User: The target is a PAS domain-containing protein from Thalassobaculum.

Target sequence: MQDVMISRALTSARMRSPLVREAYAYWAGKKRGDLLPARADVDPVDIPRILPHISLVEREAETGRYRYRLFGSALVDILGKEPTGKYLDEIYPDFELSESRRYRDQVFEMGKPSHRIGRPSLRFPKDFVTVERLYLPLAENGRRVDMVMGVLVFSMDSLEG

Starting minibinder: MSRERFEELYEEGKETVRGAIEDAKEQGLSSEELKFALNVDLNVIMNSFSKEQKKRLYEEAIKIVEEQKDLGGIDKEAVLKNLRERLKKV

Modelled complex:
């Protein structure tokens, strides 16, 4: 039984962060018809404001494990370490049961963006109240997802500020 | 693009416009934020559309916005002006 997000189509009106909206627009502009952008279509020169907030994750074919291929400097500051080249299940003990795993699985299988605002689903050194994250599928051949670009923006409890 | 695929995307496009309006009202977005959202979302849907197919969806989007009785604090005319300008550029 497939766990499918059966809500209405994703709208950028739900995206609160300008960085997330800009990333969505950038990714959308790289598509060719129904074909998904490849990793090579994402050019760091085009997106200097977004790049620090980006992760690239691939799923290893043999094991089904997720591995970071890029982890932006703003995300490094949040995590407190540099995880590029490492497996997510080694970094985050609860990864396999996490919301992050489930939605990444859906993006890899369905080839559709995933957006969420809510409490962080993975543990970080700082006690953030919310994360806004957007998972965007990438495919070398335009069709079979082989990489997911994640855009993440974290915030502290803003009720006091 | 097959007729079936176009019809799927066209219906998705209509639902996306309606969803953007509902999300904008729920989130308290400004007129500028809704205009931006519609521009981005429609571009995603119409990426593979012909010139005539784009015109058709823009016309439908305008109709959907015109039919809204209440956009909260959003300036309906500004949103319509934006869509009409986009339609002209197709």
């Amino acid at each position: 039984m497939q766990d499918v997000m059966i809500s209405r189509a994703l709208t950028s009106a739900r995206m609160r962060s300008p960085l997330v909206r800009e990333a969505y627009a950038y990714w959308a502009g790289k598509k060719r018809g129904d074909l998904l952008p490849a990793r090579a279509d994402v050019d760091p020169v085009d997106i200097p404001r977004i790049l620090p907030h980006i992760s690239l994750v691939e799923r290893e074919a043999e094991t089904g494990r997720y591995r970071y291929r890029l982890f932006g400097s703003a995300l490094v500051d949040i995590l407190g370490k540099e995880p590029t080249g490492k497996y997510l299940d080694e970094i985050y003990p609860d990864f396999e049961l996490s919301e992050s795993r489930r939605y990444r699985d859906q993006v890899f299988e369905m080839g559709k963006p995933s957006h969420r605002i809510g409490r962080p689903s993975l543990r970080f050194p700082k006690d953030f109240v919310t994360v806004e994250r957007l998972y965007l599928p990438l495919a070398e051949n335009g069709r079979r997802v082989d990489m997911v670009m994640g855009v993440l923006v974290f915030s502290m409890d803003s009720l006091e500020g | 693009m097959s007729r079936e695929r176009f019809e799927e995307l066209y219906e998705e496009g209509k639902e996306t416009v309606r969803g953007a309006i509902e999300d904008a009202k729920e989130q308290g977005l400004s007129s500028e934020e809704l205009k931006f959202a519609l521009n981005v979302d429609l571009n995603v849907i119409m990426n593979s559309f012909s010139k005539e197919q784009k015109k058709r969806l823009y016309e439908e989007a305008i109709k959907i916005v015109e039919e809204q009785k209440d956009l909260g604090g959003i300036d309906k005319e500004a949103v319509l002006k934006n869509l009409r300008e986009r339609l002209k550029k197709v």

Reply: Every structure and binding outcome here is computed, not measured.

User: In the binder's second helix, Ala37 hydrogen-bonds through its backbone to target Ser12 and rests against Ala13. How does A37S change predicted binding?

Reply: It leaves binding about as is, so the starting design remains the incumbent. Ser37 hydrogen-bonds to target Ser12 and the Ala13 backbone, but binder Asn47 loses contact with target Ala28 and Lys31, which may offset the gain.

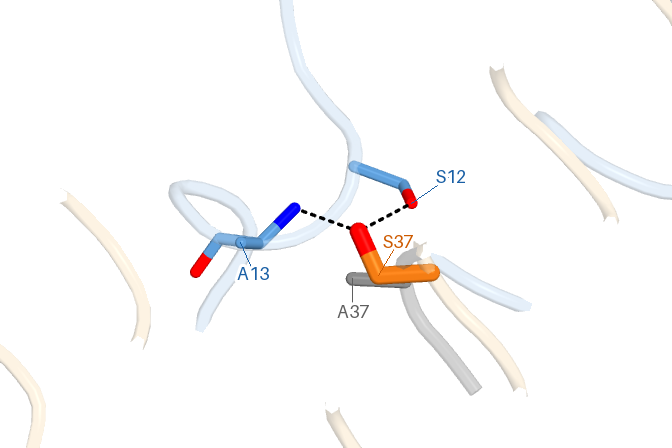
A37S beside target Ser12 and Ala13, with the old side chain gray, the new one orange and target residues blue. Each close-up shows one of several predicted models, with close polar atoms joined by dashes; the text counts only contacts that most of the models share.

User: Next is G19Y+A37S+V65A. Gly19, in the first helix, grazes target Arg8 and Thr11, Ala37 sits as before, and Val65, in the third helix, has no steady contact. What affinity change is expected?

Reply: A predicted increase, making this the incumbent. Tyr19 lies against target Arg8, Ser37 repeats its hydrogen bonds, and Ala65 stays off the interface. Some second-helix contacts with target Arg21, Tyr24 and Ala28 go. Since A37S alone is neutral, an aromatic ring against arginine is a plausible source of the gain, though this round doesn't isolate it.

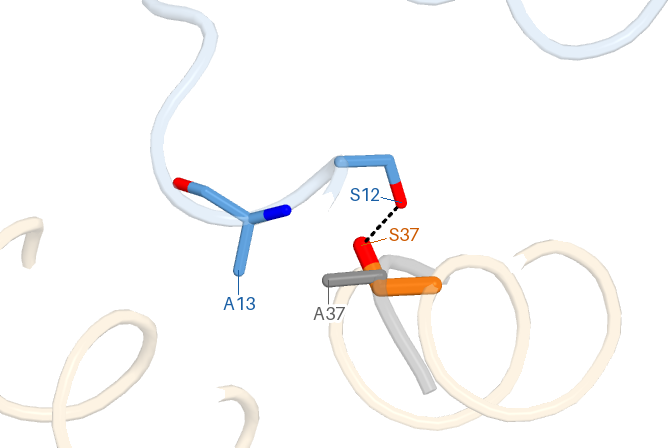
A37S with target Ser12 and Ala13.

User: Thr16, in the first helix, only brushes target Ala9 and Thr11. Does T16I make the binder stick better?

Reply: Yes, it improves predicted binding and joins the incumbent. Ile16 settles against target Ala9, probably because a slightly longer, nonpolar side chain suits that methyl group.

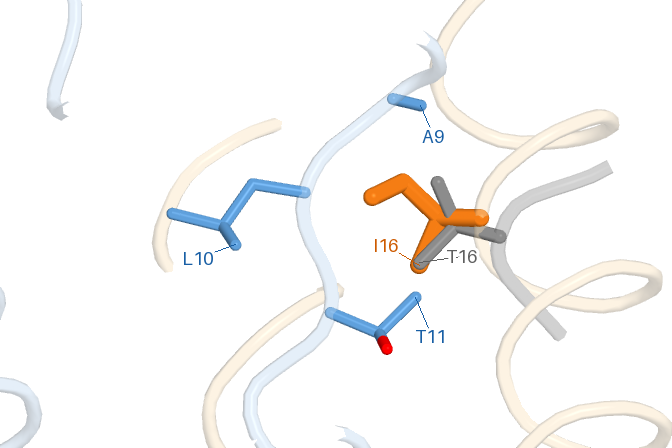
T16I with target Ala9, Leu10 and Thr11.

User: Glu7 has no steady contact, while in the second helix Phe36 skims target Ala25 and Ser48 rests on Gly33. Is E7R+F36Y+S48A harmful or helpful?

Reply: Very helpful, the predictions suggest, and all three swaps are carried forward. Ala48 sits against target Asp34, and binder Glu15 gains a hydrogen bond to the target's Ala9 backbone. Arg7 and Tyr36 engage no more than their predecessors. These modest changes don't explain so large a gain, and no single swap can take the credit.

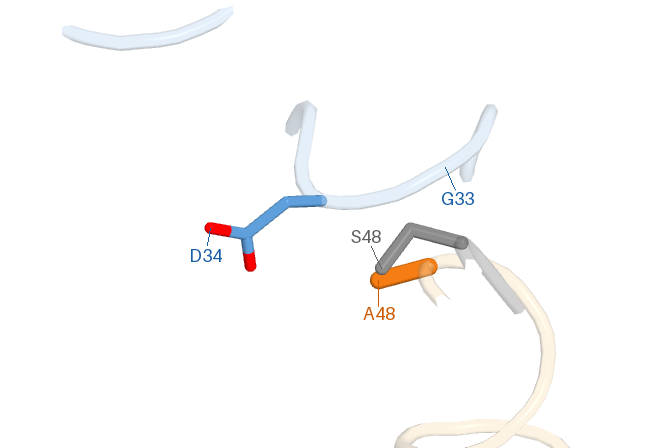
S48A with target Gly33 and Asp34.

User: Tyr19 lies against target Arg8. Should Y19R go into the design?

Reply: No, it severely undermines predicted binding. Arg19 puts positive charge near target Arg8 and Arg14. Binder Asp23 loses its salt bridge to Arg8 and its contact with Ala13, and Glu15 loses its hydrogen bond. Losing the ring and adding repulsion probably both hurt.

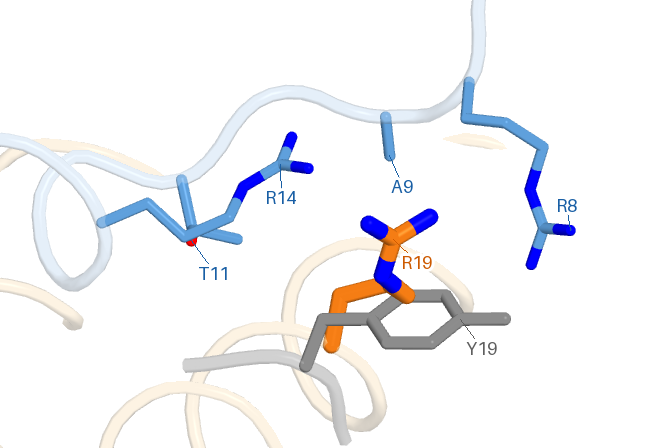
Y19R with target Arg8, Ala9, Thr11 and Arg14.

User: Gln27 hydrogen-bonds to target Arg16, and loop residue Leu29 touches Ala13. Asp41, in the second helix, nestles against target Thr11 and Ser12 and hydrogen-bonds to Ser12, including its backbone. What does Q27E+L29K+D41V do to binding?

Reply: It erodes predicted binding badly, leaving no reliable docked structure to read contacts from. Valine's side chain cannot accept hydrogen bonds as aspartate's does, and lysine brings charge to a nonpolar contact, but the swaps can't be separated here.

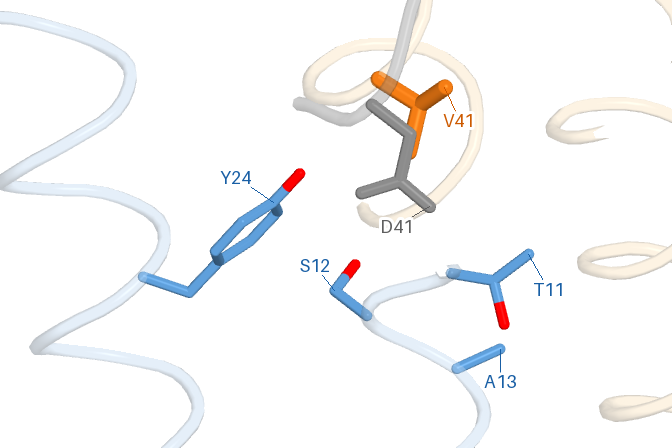
D41V overlaid on the incumbent's pose, with target Thr11, Ser12, Ala13 and Tyr24.

User: Gln27 ends the first helix with that hydrogen bond to target Arg16. What affinity change is expected for Q27Y?

Reply: None to speak of in the prediction, so Gln27 stays. Tyr27 leans on target Arg14 and Arg16, while binder Asn47 leaves target Gly33. The new packing seems to roughly repay what is lost.

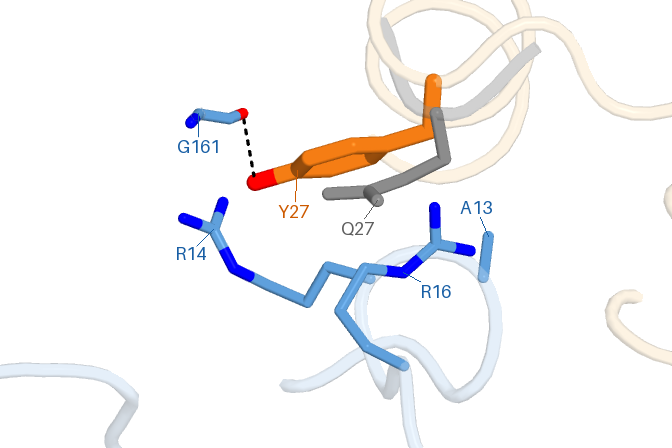
Q27Y with target Ala13, Arg14, Arg16 and Gly161.

User: Ala20, in the first helix, sits against target Thr11. Does A20V give a tighter hold?

Reply: No, predicted binding is much worse. Val20 still touches Thr11, but binder Glu15 loses its hydrogen bond to target Ala9. The space probably fits only a small side chain, with a branched one nudging the helix away from the target's loop.

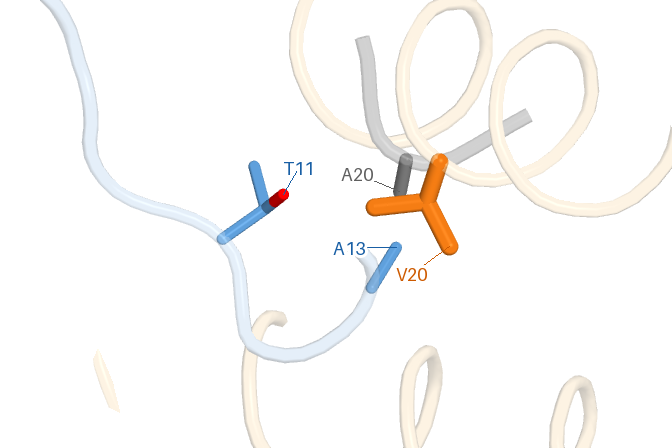
A20V with target Thr11 and Ala13.

User: Leu9 grazes target Asp34, Glu15 hydrogen-bonds to the Ala9 backbone, and Glu33 has no steady partner in the incumbent. Does L9N+E15D+E33L help or harm?

Reply: It harms predicted binding and is dropped. Asn9 has no lasting contact, Asp15 only skims target Ala9, and Leu33 meets target Arg21. Aspartate may be too short to keep glutamate's hydrogen bond, although the other swaps could contribute.

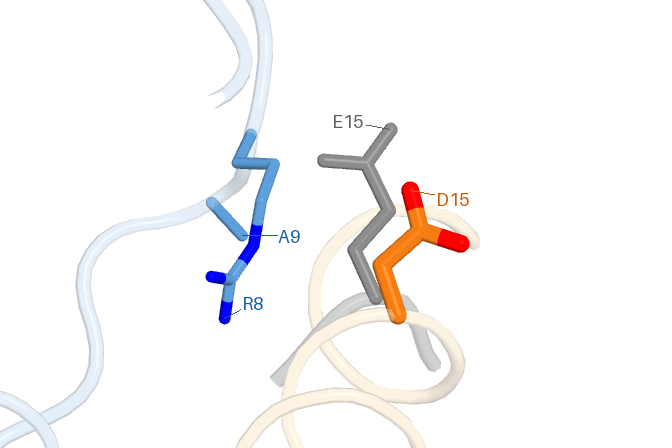
E15D with target Arg8 and Ala9.

User: Ile16 now lightly touches target Ala9, Leu10 and Thr11, Asp41 grips Ser12, and Asn47 rests on Gly33. Is I16W+D41I+N47Y worth adopting?

Reply: No, predicted binding falls steeply, and the complex cannot be modelled with confidence. Isoleucine removes Asp41's hydrogen-bonding group, and the two large rings may crowd the target's loops. Any of these could be responsible.

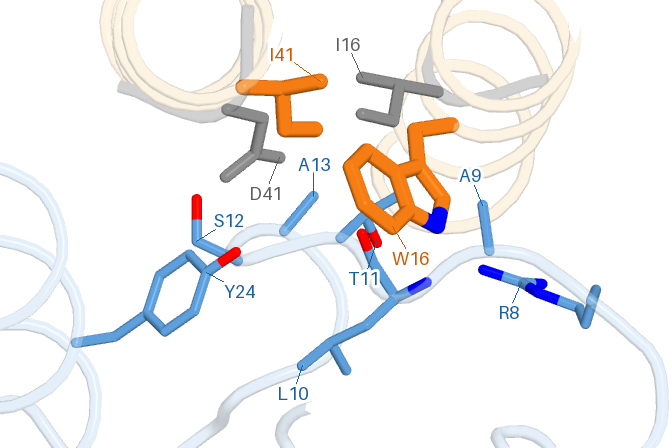
I16W and D41I overlaid on the incumbent's pose, with target Arg8 through Ala13 and Tyr24.

User: Asp23, in the first helix, forms a salt bridge with target Arg8, hydrogen-bonds to Thr11 and touches Ala13 and Arg14. Glu15 bonds to target Ala9, and Ala48 meets Asp34. How does E15R+D23S+A48G affect binding?

Reply: It sharply erodes predicted binding. Ser23 still touches target Ala13 and Arg14 and hydrogen-bonds to the latter, but the Arg8 and Thr11 bonds are gone. Arg15 finds no partner, Gly48 just brushes target Gly33, and binder Asp41 packs less against Ser12. Binder Tyr19 picks up target Thr11 and Arg14, apparently too little compensation. Removing two acids beside an arginine-rich loop is a likely cost.

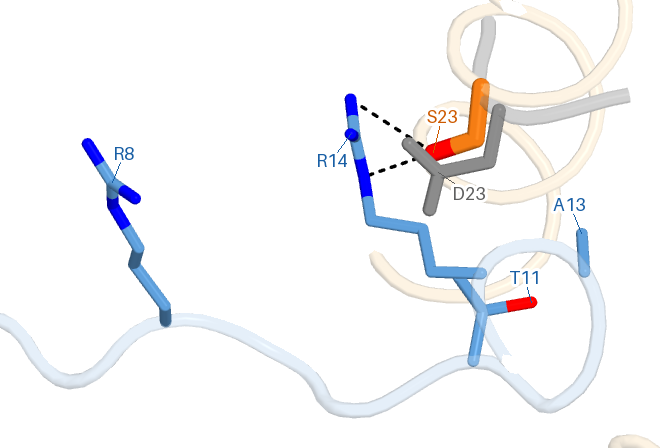
D23S with target Arg8, Thr11, Ala13 and Arg14.

User: Ala20 touches target Thr11, Leu29 touches Ala13, and Tyr36 skims Ala25. What affinity change is expected from A20T+L29I+Y36L?

Reply: A large predicted decrease. Thr20 and Ile29 make only glancing contacts, and Leu36 makes no steady one. Binder Glu26 gains a salt bridge to target Arg14, but Glu15 again loses its hydrogen bond. Threonine branches like valine, so the result fits crowding at position 20 without proving it.

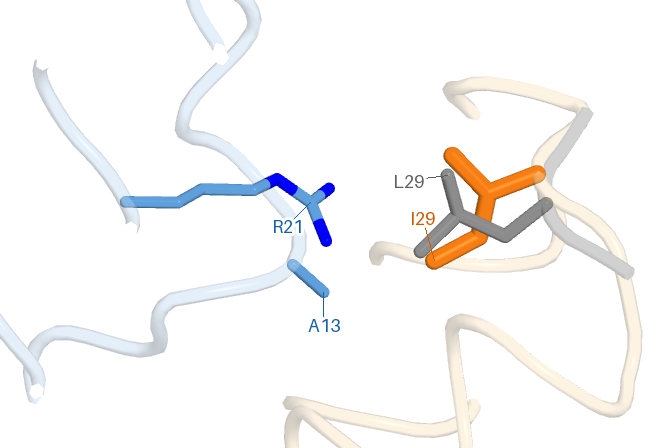
L29I with target Ala13 and Arg21.

User: Asp41 sits against target Thr11 and hydrogen-bonds to Ser12. Does D41N make the binder stick better?

Reply: No, predicted binding is far worse, with no dependable placement on the target. Asparagine is nearly the same size but uncharged, and replaces an accepting oxygen with a donor group. This suggests the Ser12 site needs the carboxylate itself, which would also fit the valine and isoleucine results.

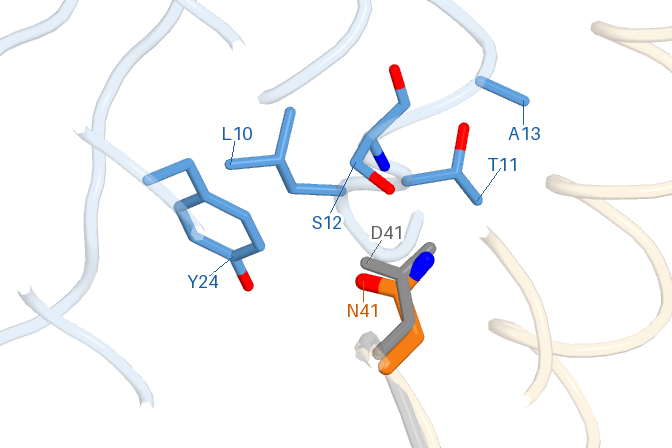
D41N overlaid on the incumbent's pose, with target Leu10 through Ala13 and Tyr24.

User: Asp23 pairs with target Arg8 and hydrogen-bonds to Thr11. Is D23H helpful or harmful?

Reply: Very harmful by prediction, and no trustworthy complex emerges. Histidine is bulkier and, like serine, lacks the negative charge. A compact acid seems to be what the space between target Arg8 and Arg14 needs.

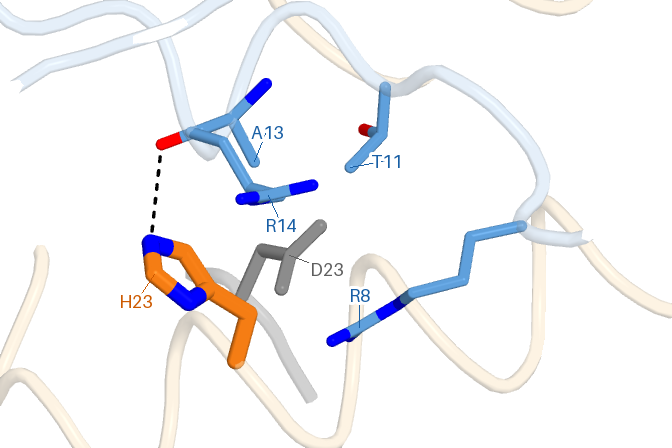
D23H with target Arg8, Thr11, Ala13 and Arg14.

User: Arg5, early in the first helix, forms a salt bridge with target Asp34. Ala48 touches that same residue, and Asp41 holds Ser12. Should R5S+D41F+A48R be kept?

Reply: No, it greatly weakens predicted binding, and the docking is too uncertain to interpret. Given D41N, losing the carboxylate could be enough, so the round says little about positions 5 and 48.

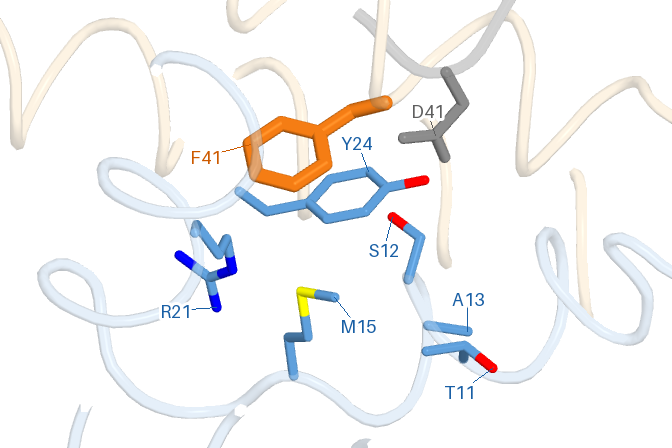
D41F with target Thr11, Ser12, Ala13, Met15, Arg21 and Tyr24.

User: Arg5 pairs with target Asp34, Tyr19 lies on Arg8, and Ser37 hydrogen-bonds to Ser12 and Ala13. What does R5Y+Y19E+S37Y do to binding?

Reply: It erodes predicted binding heavily. Tyr5 has no steady contact, and Glu19 merely grazes target Thr11 and Arg14. Tyr37 presses on target Ser12 and Arg21 without serine's hydrogen bonds. Binder Tyr36 gains packing on target Ala25, but Glu15 loses its bond. The blame can't be assigned, though neither charge tried at position 19 reproduces the ring's contact with Arg8.

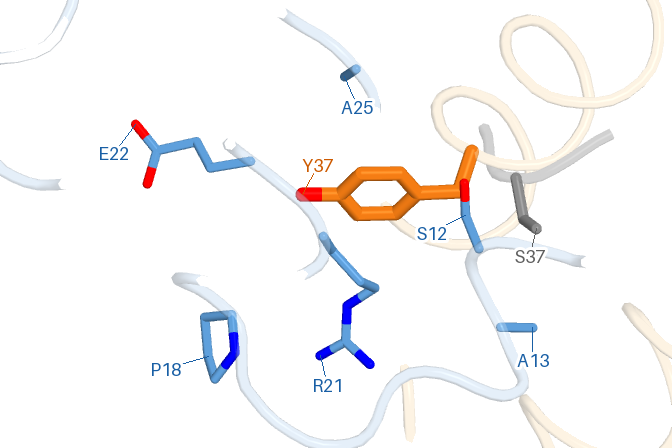
S37Y with target Ser12, Ala13, Pro18, Arg21, Glu22 and Ala25.

User: Ile16 lightly touches target Ala9, Leu10 and Thr11. What affinity change is expected for I16Y?

Reply: A large predicted decrease, with no credible bound arrangement. Isoleucine improves on threonine, yet tyrosine and the tryptophan-containing variant both fare badly, so there is probably room for a medium nonpolar side chain but not a large ring.

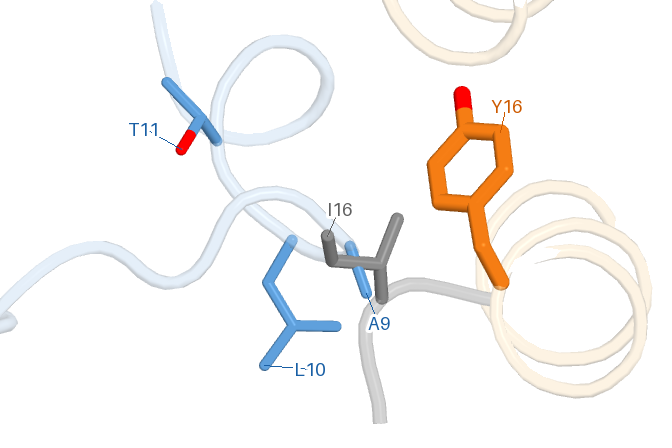
I16Y with target Ala9, Leu10 and Thr11.

User: Which design is best overall, and what does this target want?

Reply: The best is the incumbent from round four, carrying E7R+T16I+G19Y+F36Y+A37S+S48A+V65A. It has a confidently modelled interface and is predicted to bind far better than the start.

Final sequence: MSRERFRELYEEGKEIVRYAIEDAKEQGLSSEELKYSLNVDLNVIMNAFSKEQKKRLYEEAIKIAEEQKDLGGIDKEAVLKNLRERLKKV

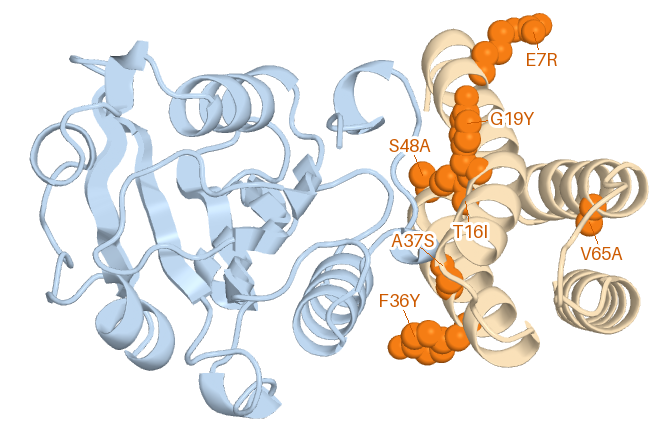
The final complex, with the target pale blue, the binder pale orange and side chains that differ from the start as orange spheres.

The predictions favor a binder that holds the target's stretch from Arg8 to Arg14 with two aspartates: Asp41 at Ser12, and Asp23 at Arg8 and Thr11. Around them, they favor an aromatic Tyr19 against Arg8, a small Ala20 against Thr11 and a medium nonpolar Ile16 near Ala9. Glu15's hydrogen bond to the Ala9 backbone disappears in many weaker variants, though its own contribution is never isolated.

Supporting contacts come from binder Arg5 and Ala48 at target Asp34, Leu29 at Ala13, Val40 and Val44 along the helix bearing Tyr24, Ala25 and Ala28, and Asn47 at Gly33. Position 37 accepts alanine or serine, and position 27 glutamine or tyrosine.

The predictions argue against replacing either key aspartate, even with asparagine at 41, and against positive charge at 19, branching at 20 or a large ring at 16.